User: The target is a bacterial phosphate acetyltransferase: MEIGQSAELRRRIGAAELAGFAALSGGPVPRHVPGPMLAALVSHLLGVELPGPGTNYLKQDLAFPAPAPPDTELTARVEITRLRPESRLVDLWASCRLPDGTVVCEGRALVKAPAEAFCRS

The starting binder is a nanobody: EVQLVESGGGVVQPGGSLRLSCAASGFTISEYIMYWYRQAAGIERELIASIDPASYPYYVDSVKGRFTISRDNSENTMYLQMNSLRAEDTGLYYCAKYDPARSRDRGGPSGDGFVWGQGTLVTVSS

Modelled complex:
Amino acid sequence: MEIGQSAELRRRIGAAELAGFAALSGGPVPRHVPGPMLAALVSHLLGVELPGPGTNYLKQDLAFPAPAPPDTELTARVEITRLRPESRLVDLWASCRLPDGTVVCEGRALVKAPAEAFCRS
Amino acid sequence: EVQLVESGGGVVQPGGSLRLSCAASGFTISEYIMYWYRQAAGIERELIASIDPASYPYYVDSVKGRFTISRDNSENTMYLQMNSLRAEDTGLYYCAKYDPARSRDRGGPSGDGFVWGQGTLVTVSS
């Protein structure tokens, strides 16, 4: 891993996904993509892509500057901003954007990566 | 006290260039996503560009290839280099930062949780 390394994904969250969230959470069907679902896209990137499997989530400090409408393609991105290899700590910036560039999720993640993630590729 | 002060606006001919500055105080600019917006007369503010703490830039399609966002962390200042200016680029240019802790303080003109500068006017005319 190196500073500036990144991962991203694209997802569309529609009525079926929002209904599933309402069923799981026990609340009404949301009219916008709820913050926890946006945070889940970030967590997916951290746990699957960068640093990847075996990553422990220590802190996510996220804000939601604008509502995310349903059925709109979301781009989630994480990028390494700091590495502390002795502690296996990775700091990342995270964001989710609409196609017009509007930020619907932004913030920082702190994770502990497996030792394997610090080995050379 | 979070403050943003834009400068560098002016009158320029089509095809010309301008460099805008956004001086920040009360926070460290490199710790937040920073935005440039513009507002033409009679239109809502529109996002132009942003730069995140990882220095990753974003541009809307209408300015891609013509505008470059950057920042100088030692001066706590963000920049927008605008090249190949067109008449439709005329407007007030604002820098902004989202502040969830201050969203209830009636931050921006829309009350949207953003901290806005005063704006700098760019006029592109022959």
């Amino acid at each position: 891993m190196e500073i500036g390394q990144s991962a991203e994904l694209r997802r569309r969250i529609g009525a079926a996904e929002l209904a599933g969230f309402a069923a799981l959470s026990g609340g009404p069907v949301p009219r916008h993509v709820p913050g926890p679902m946006l945070a889940a896209l970030v967590s997916h990137l951290l746990g699957v892509e960068l640093p990847g499997p075996g990553t422990n989530y220590l802190k996510q400090d996220l804000a939601f500057p604008a509502p995310a409408p349903p059925d709109t393609e979301l781009t989630a991105r994480v990028e390494i901003t700091r590495l502390r290899p002795e502690s296996r700590l990775v700091d990342l910036w995270a964001s989710c954007r609409l196609p017009d560039g509007t930020v619907v999720c932004e913030g920082r993640a702190l994770v502990k990566a497996p030792a394997e993630a610090f080995c050379r590729s | 006290e979070v403050q943003l002060v834009e400068s560098g606006g002016g009158v320029v001919q089509p095809g010309g260039s301008l460099r805008l500055s956004c001086a920040a105080s009360g926070f460290t600019i490199s710790e937040y996503i920073m935005y440039w917006y513009r507002q033409a007369a009679g239109i809502e503010r529109e996002l132009i560009a942003s730069i995140d703490p990882a220095s990753y830039p974003y541009y809307v399609d209408s300015v891609k290839g013509r505008f470059t966002i950057s920042r100088d962390n030692s001066e706590n200042t963000m920049y927008l280099q605008m090249n190949s200016l067109r008449a439709e680029d005329t407007g007030l240019y604002y820098c902004a930062k989202y502040d969830p802790a201050r969203s209830r303080d009636r931050g921006g003109p829309s009350g949207d949780g953003f901290v806005w500068g005063q704006g700098t006017l760019v006029t592109v005319s022959s």

Where does it sit?

Expert: It lies across several target strands and their adjoining loops. CDR1 and CDR2 meet target Trp93 and Val103 amid the charged Arg77, Glu79, Arg97 and Glu106, while CDR3 reaches target Ala63 to Pro65. Numbering is sequential along each chain, without an antibody scheme. All structures and outcomes here are computed predictions, unverified by measurement.

User: With the starting nanobody as the reference, what does p.Asp52Asn + p.Tyr58Pro + p.Phe114His do?

Expert: Binder Asp52 touches target Trp93 near Glu79, binder Tyr58 covers target Arg97, Asp100 and Gly101, and binder Phe114 meets target Pro65. Predicted affinity decreases sharply, and no reliable pose emerges. Proline may distort the binder's strand, but the three effects cannot be separated.

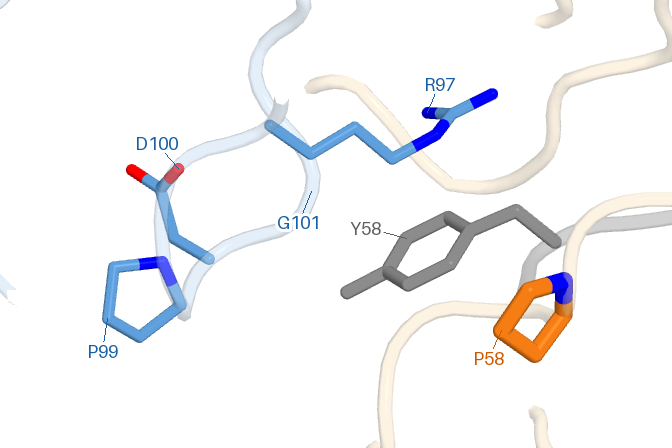
Here p.Tyr58Pro is overlaid on the reference pose, old side chain gray and new orange, with target Arg97, Asp100 and Gly101 in blue. Only one of the repeated predictions is pictured each time, with dashes for its possible hydrogen bonds; only those that persist from model to model count as bonds in the text.

User: What about p.Pro53Ser + p.Asp112Arg?

Expert: Binder Pro53 rests on target Trp93, and binder Asp112 grazes target Pro65. The variant is predicted to bind much more weakly and cannot be placed with confidence. Losing the rigid proline ring against tryptophan is one possible cause.

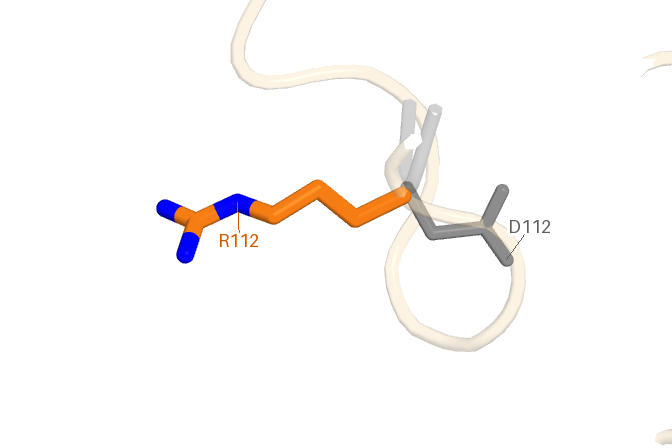
The p.Asp112Arg mutation is overlaid on the reference pose, with no target residue close enough to draw.

User: And p.Asp52Ser + p.Tyr56Val + p.Phe114Gln?

Expert: The original residues touch target Trp93, Arg77 and Pro65, respectively. There is a large decrease in predicted affinity. The pose is uncertain, though removing two aromatic rings plausibly costs packing surface.

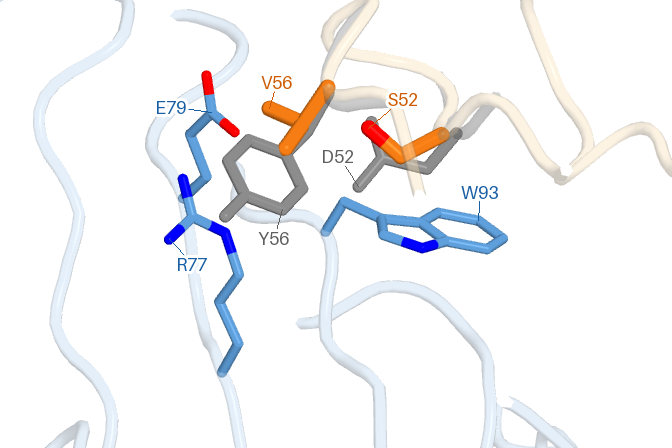
The reference pose shows p.Asp52Ser + p.Tyr56Val beside target Arg77, Glu79 and Trp93.

User: What does p.Ile33Tyr do alone?

Expert: Binder Ile33, in CDR1, sits against target Trp93 and Glu106. With tyrosine, the nanobody is predicted to bind far more weakly. No dependable pose results, perhaps because the ring is too large for this space.

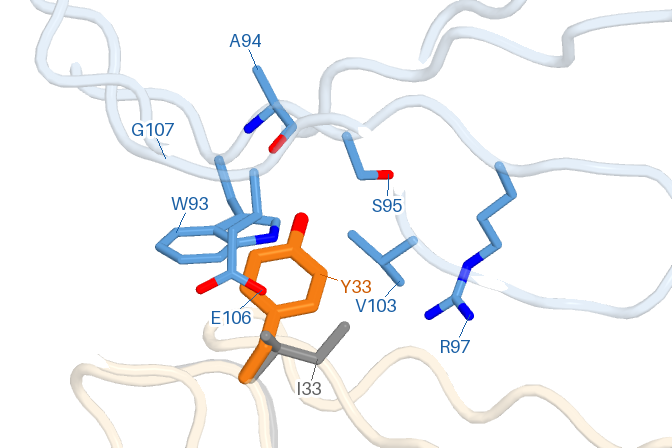
Target Trp93, Val103 and Glu106 surround p.Ile33Tyr, overlaid on the reference pose.

User: How does p.Tyr32Gly + p.Tyr58Phe fare?

Expert: Binder Tyr32 only brushes target Trp93, while binder Tyr58 hydrogen-bonds to the backbone of target Gly101. Predicted affinity increases, and this becomes the reference. Binder Phe58 loses that bond but still covers target Arg97, Asp100 and Gly101, and binder Gly32 remains marginal. The ring at 58 seems to matter more than its hydroxyl, although either mutation could supply the gain.

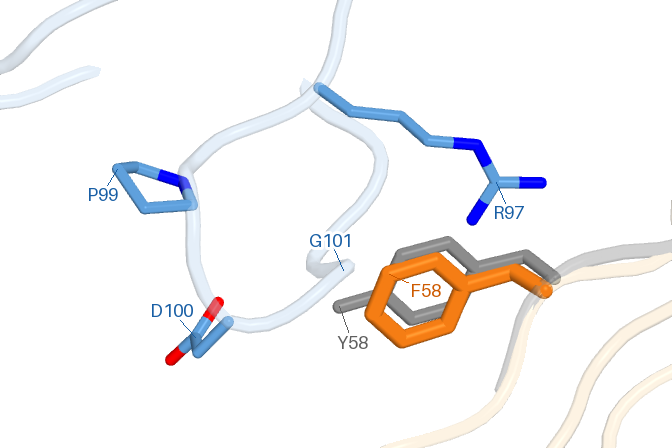
The p.Tyr58Phe mutation appears beside target Arg97, Asp100 and Gly101.

User: What happens with p.Tyr56Arg + p.Phe58Tyr?

Expert: Binder Tyr56 lies against target Arg77, and binder Phe58 against the target's Arg97 patch. This pair is predicted to bind more weakly. Binder Tyr58 hydrogen-bonds to the backbone of target Asp100 and Gly101, but binder Arg56 puts a positive charge beside target Arg77. Repulsion may outweigh the added bonds.

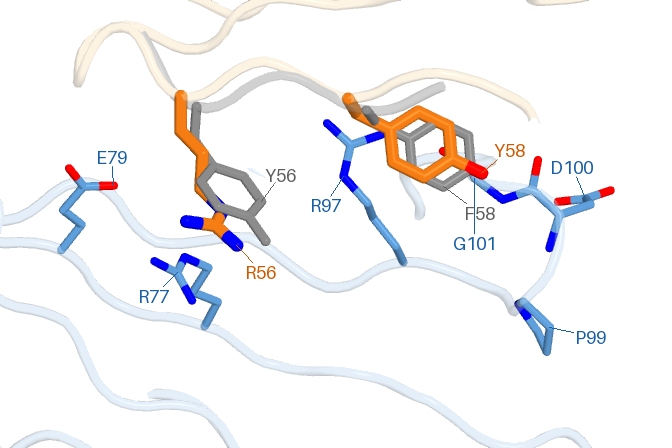
Target Arg77, Arg97, Asp100 and Gly101 are drawn around p.Tyr56Arg + p.Phe58Tyr.

User: And p.Phe58Trp?

Expert: Binder Phe58, in CDR2, contacts target Arg97, Asp100 and Gly101. The tryptophan version is predicted to bind more tightly and becomes the reference. Its partners stay the same, so the broader ring probably covers the arginine and the neighboring loop more fully.

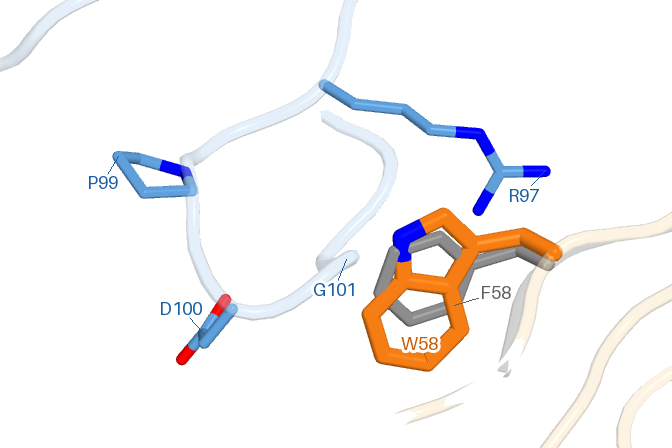
The close-up shows p.Phe58Trp with target Arg97, Asp100 and Gly101.

User: What comes of p.Trp58Lys + p.Tyr98Phe?

Expert: Binder Trp58 covers that same patch, and binder Tyr98, in CDR3, touches target Ala63 and Pro65. Predicted affinity decreases steeply, leaving no trustworthy pose. Lysine would replace a flat ring with positive charge near target Arg97, though the lost hydroxyl at binder position 98 may also matter.

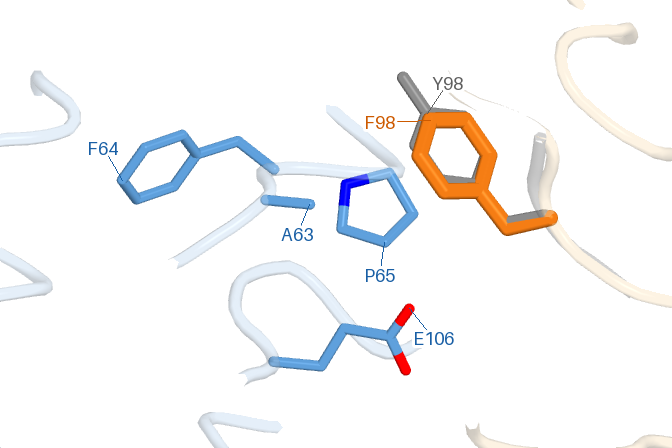
The reference pose shows p.Tyr98Phe near target Ala63, Phe64, Pro65 and Glu106.

User: How about p.Ile33Leu + p.Trp58Phe?

Expert: Binder Ile33 touches target Trp93, Val103 and Glu106, bonding to the last through its own backbone, while binder Trp58 spans target Arg97, Asp100 and Gly101. This step decreases predicted affinity. Leucine keeps the packing without the hydrogen bond, and phenylalanine no longer reaches target Asp100. Undoing the earlier tryptophan gain could be explanation enough.

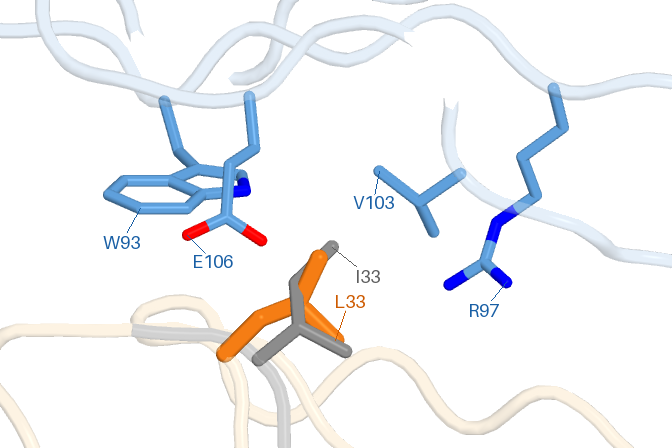
Target Trp93, Val103 and Glu106 are shown with p.Ile33Leu.

User: What does p.Asp52Phe + p.Tyr98Val do?

Expert: Binder Asp52 lies by target Trp93 and Glu79, and binder Tyr98 by target Ala63 and Pro65. The design is predicted to bind much more weakly. In a shifted pose, phenylalanine meets target Arg77 and Glu79, valine meets target Pro65 and Glu106, and binder Ile33 leaves target Val103. Losing the ring at 98 may unseat the binder, but neither mutation is isolated.

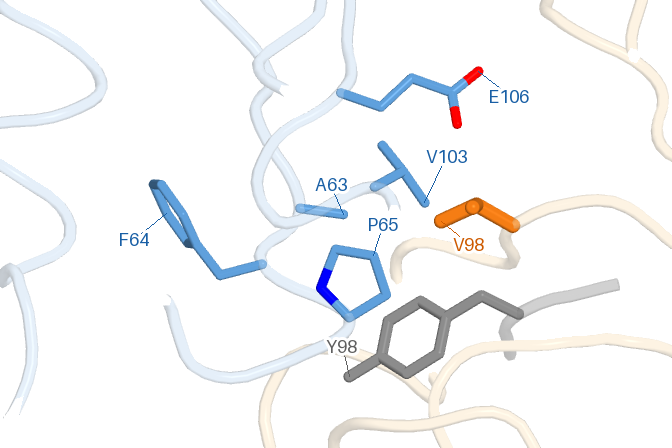
The p.Tyr98Val mutation is drawn with target Ala63, Pro65 and Glu106.

User: And p.Gly107Trp?

Expert: Binder Gly107, in CDR3, has no consistent target contact. Predicted affinity decreases greatly, with no reliable pose. Contacts do not explain this; the loop may need glycine's flexibility in this particular sequence.

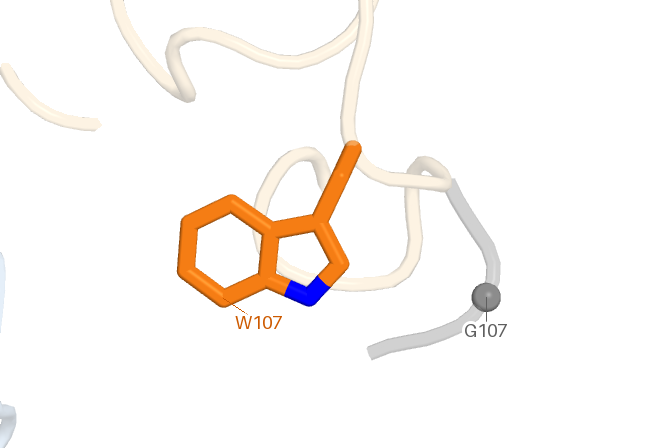
The reference pose carries p.Gly107Trp, with no target residue near enough to draw.

User: What about p.Ile33Leu + p.Asp52Tyr + p.Gly108Val?

Expert: Binder Ile33 contacts target Trp93, Val103 and Glu106, binder Asp52 sits near the like-charged target Glu79, and binder Gly108 has no steady partner. The combination is predicted to bind more tightly, making it the reference.

Binder Tyr52 lies against target Arg77, Glu79 and Trp93 and hydrogen-bonds to target Ser95 and Arg97. Leucine retains target Trp93 and Val103, while valine just grazes target Phe64. Trading charge repulsion for a hydrogen-bonding ring is a plausible reason, though credit belongs to the three together.

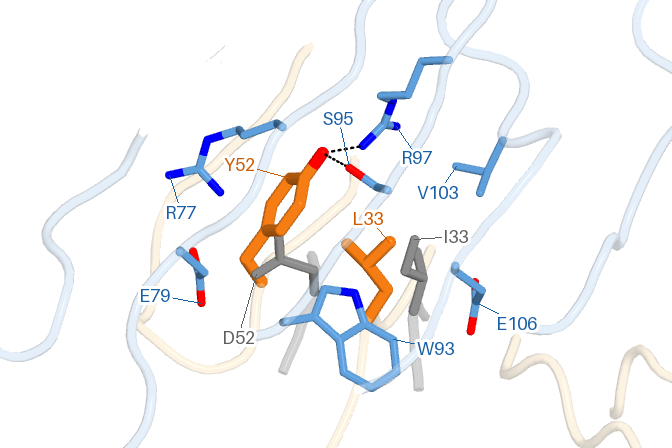
Target Glu79, Trp93, Ser95, Arg97 and Val103 surround p.Ile33Leu + p.Asp52Tyr.

User: How does p.Ala54Asn + p.Pro109Tyr fare?

Expert: The backbone of binder Ala54 bonds to target Glu79, and binder Pro109 rests on target Ala66 and Pro67. Predicted affinity decreases sharply. Asparagine and tyrosine add hydrogen bonds to the target backbone at Gly4 and Val33, respectively. However, binder Tyr52 leaves target Trp93, and binder Gly111 loses its backbone bond with target Pro65. New peripheral contacts apparently fail to repay these losses.

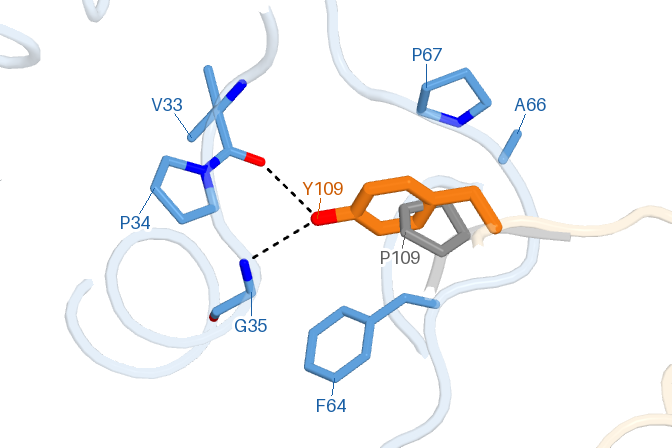
The close-up shows p.Pro109Tyr with target Val33, Phe64, Ala66 and Pro67.

User: And p.Leu33Tyr + p.Trp58Asp?

Expert: Binder Leu33 sits on target Trp93 and Val103, and binder Trp58 on the target's Arg97 patch. The variant is predicted to bind far more weakly. It adopts another pose, with tyrosine around target Pro69, Leu98 and Asp100, and aspartate in a salt bridge with target Arg31. Crowding at 33 and the missing ring at 58 probably undermine the original fit.

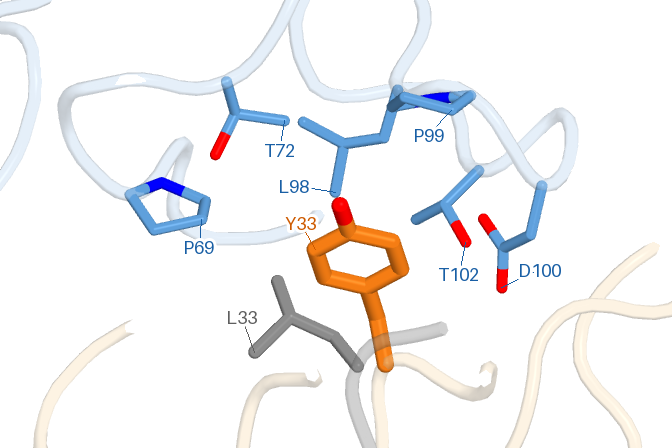
With the old binder laid onto the variant's pose, p.Leu33Tyr appears near target Pro69, Leu98 and Asp100.

User: What happens with p.Tyr52Gln + p.Ser110Met?

Expert: Binder Tyr52 bonds to target Ser95 and Arg97, and binder Ser110 pairs backbone to backbone with target Phe64. A large decrease in predicted affinity follows. The pose shifts and those bonds disappear, leaving glutamine on target Trp93 and methionine on target Pro65 and Ala66. Both CDR2 and CDR3 may have lost an anchor.

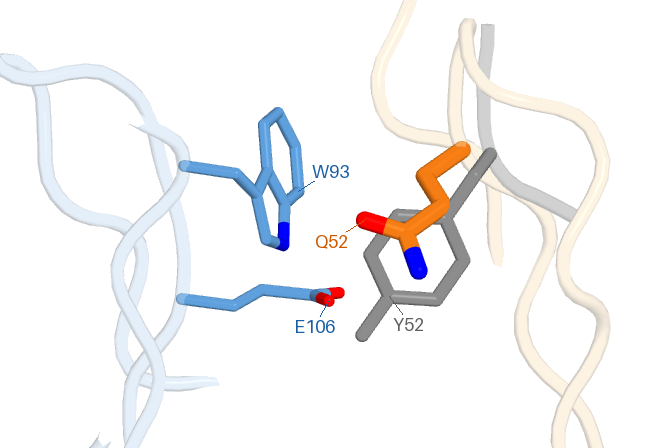
Target Trp93 and Glu106 accompany p.Tyr52Gln, with the old binder laid onto the variant's pose.

User: What about p.Tyr52Lys + p.Trp58Ser?

Expert: Both binder rings meet target Arg97, with tyrosine also reaching target Trp93 and tryptophan target Gly101. This design is predicted to bind more weakly. In a different pose, lysine forms a salt bridge with target Glu106, while serine hardly reaches target Arg97 and Val103. The charge pair seems an inadequate substitute for aromatic packing.

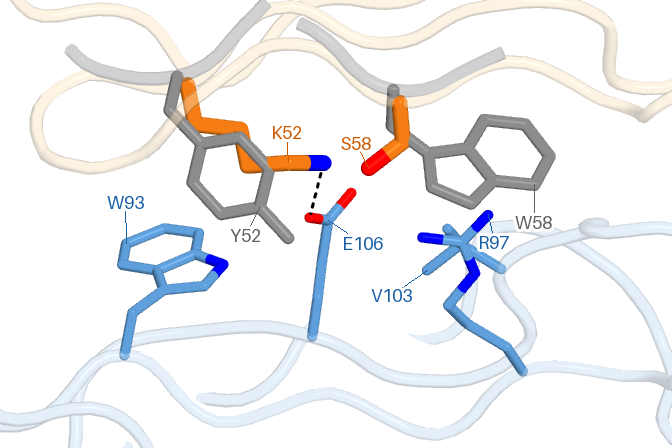
The old binder is laid onto the variant's pose to show p.Tyr52Lys + p.Trp58Ser with target Trp93, Arg97, Val103 and Glu106.

User: And p.Tyr35Glu + p.Ser50Val?

Expert: Binder Tyr35 touches target Val103 and hydrogen-bonds to target Glu106, while binder Ser50 bonds to target Arg97. Predicted affinity decreases greatly, and the placement is uncertain. Glutamate would probably repel target Glu106, and valine lacks serine's hydrogen-bonding hydroxyl.

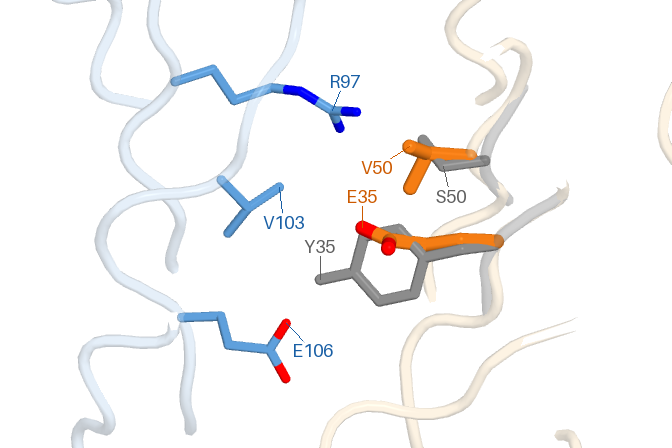
The reference pose shows p.Tyr35Glu + p.Ser50Val beside target Arg97, Val103 and Glu106.

User: What does p.Gly32Tyr + p.Gly107Trp do?

Expert: Binder Gly32 skims target Trp93, and binder Gly107 lacks a regular partner. Predicted affinity increases, so this becomes the reference. Tyrosine now rests on target Trp93, and tryptophan on target Gly35, Pro36 and Phe64. Binder Arg106 gains a salt bridge with target Asp61, while binder Leu47 leaves target Gly101.

Earlier, p.Gly107Trp alone greatly decreased predicted affinity. Its effect therefore seems to depend on binder Tyr32, on the intervening mutations at 33, 52 and 108, or on both.

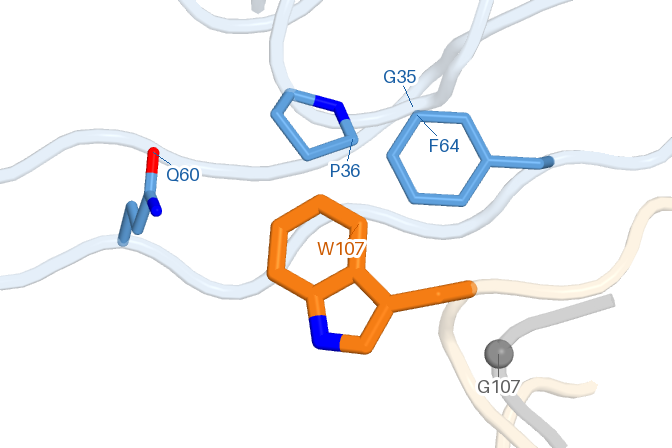
The p.Gly107Trp mutation is shown with target Gly35, Pro36, Gln60 and Phe64.

User: Which design is best overall?

Expert: The current reference, which is predicted to bind much more tightly than the start: EVQLVESGGGVVQPGGSLRLSCAASGFTISEYLMYWYRQAAGIERELIASIYPASYPWYVDSVKGRFTISRDNSENTMYLQMNSLRAEDTGLYYCAKYDPARSRDRWVPSGDGFVWGQGTLVTVSS

It carries p.Ile33Leu + p.Asp52Tyr + p.Tyr58Trp + p.Gly107Trp + p.Gly108Val, with binder position 32 back to tyrosine.

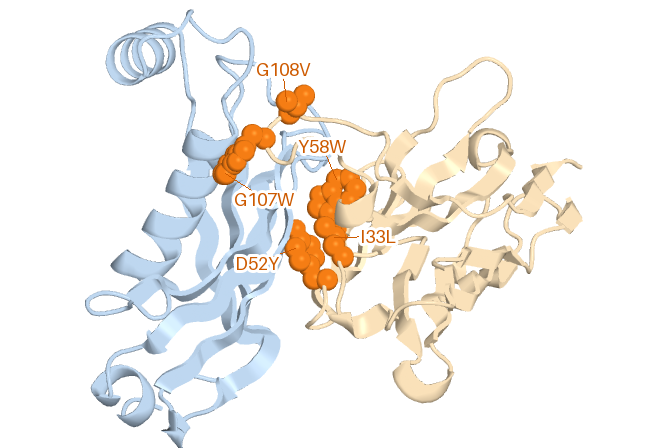
The whole final complex has the target pale blue, the binder pale orange, and side chains that differ from the start as orange spheres.

User: What does this target want from a binder?

Expert: The predictions favor aromatic CDR2 side chains over the target's charged surface. The clearest case is tryptophan at binder position 58, against target Arg97, Asp100 and Gly101. Combined mutations also support tyrosine at 52, bonding to target Ser95 and Arg97, and tyrosine at 56, against target Arg77.

Around target Trp93 and Val103, they favor leucine or isoleucine at binder position 33 and proline at 53. Binder Tyr35 and Ser50 supply hydroxyls for target Glu106 and Arg97.

In CDR3, the favored design keeps binder Tyr98 and Phe114 on target Pro65, binder Pro109 on target Ala66 and Pro67, and the backbone of binder Ser110 and Gly111 paired with target Phe64 and Pro65. Binder Trp107 extends the interface, but only in a suitable sequence context.

The predictions argue against tyrosine at binder position 33, small or charged residues at 58, like charges facing target Arg77 or Glu106, and peripheral contacts gained at the expense of central ones.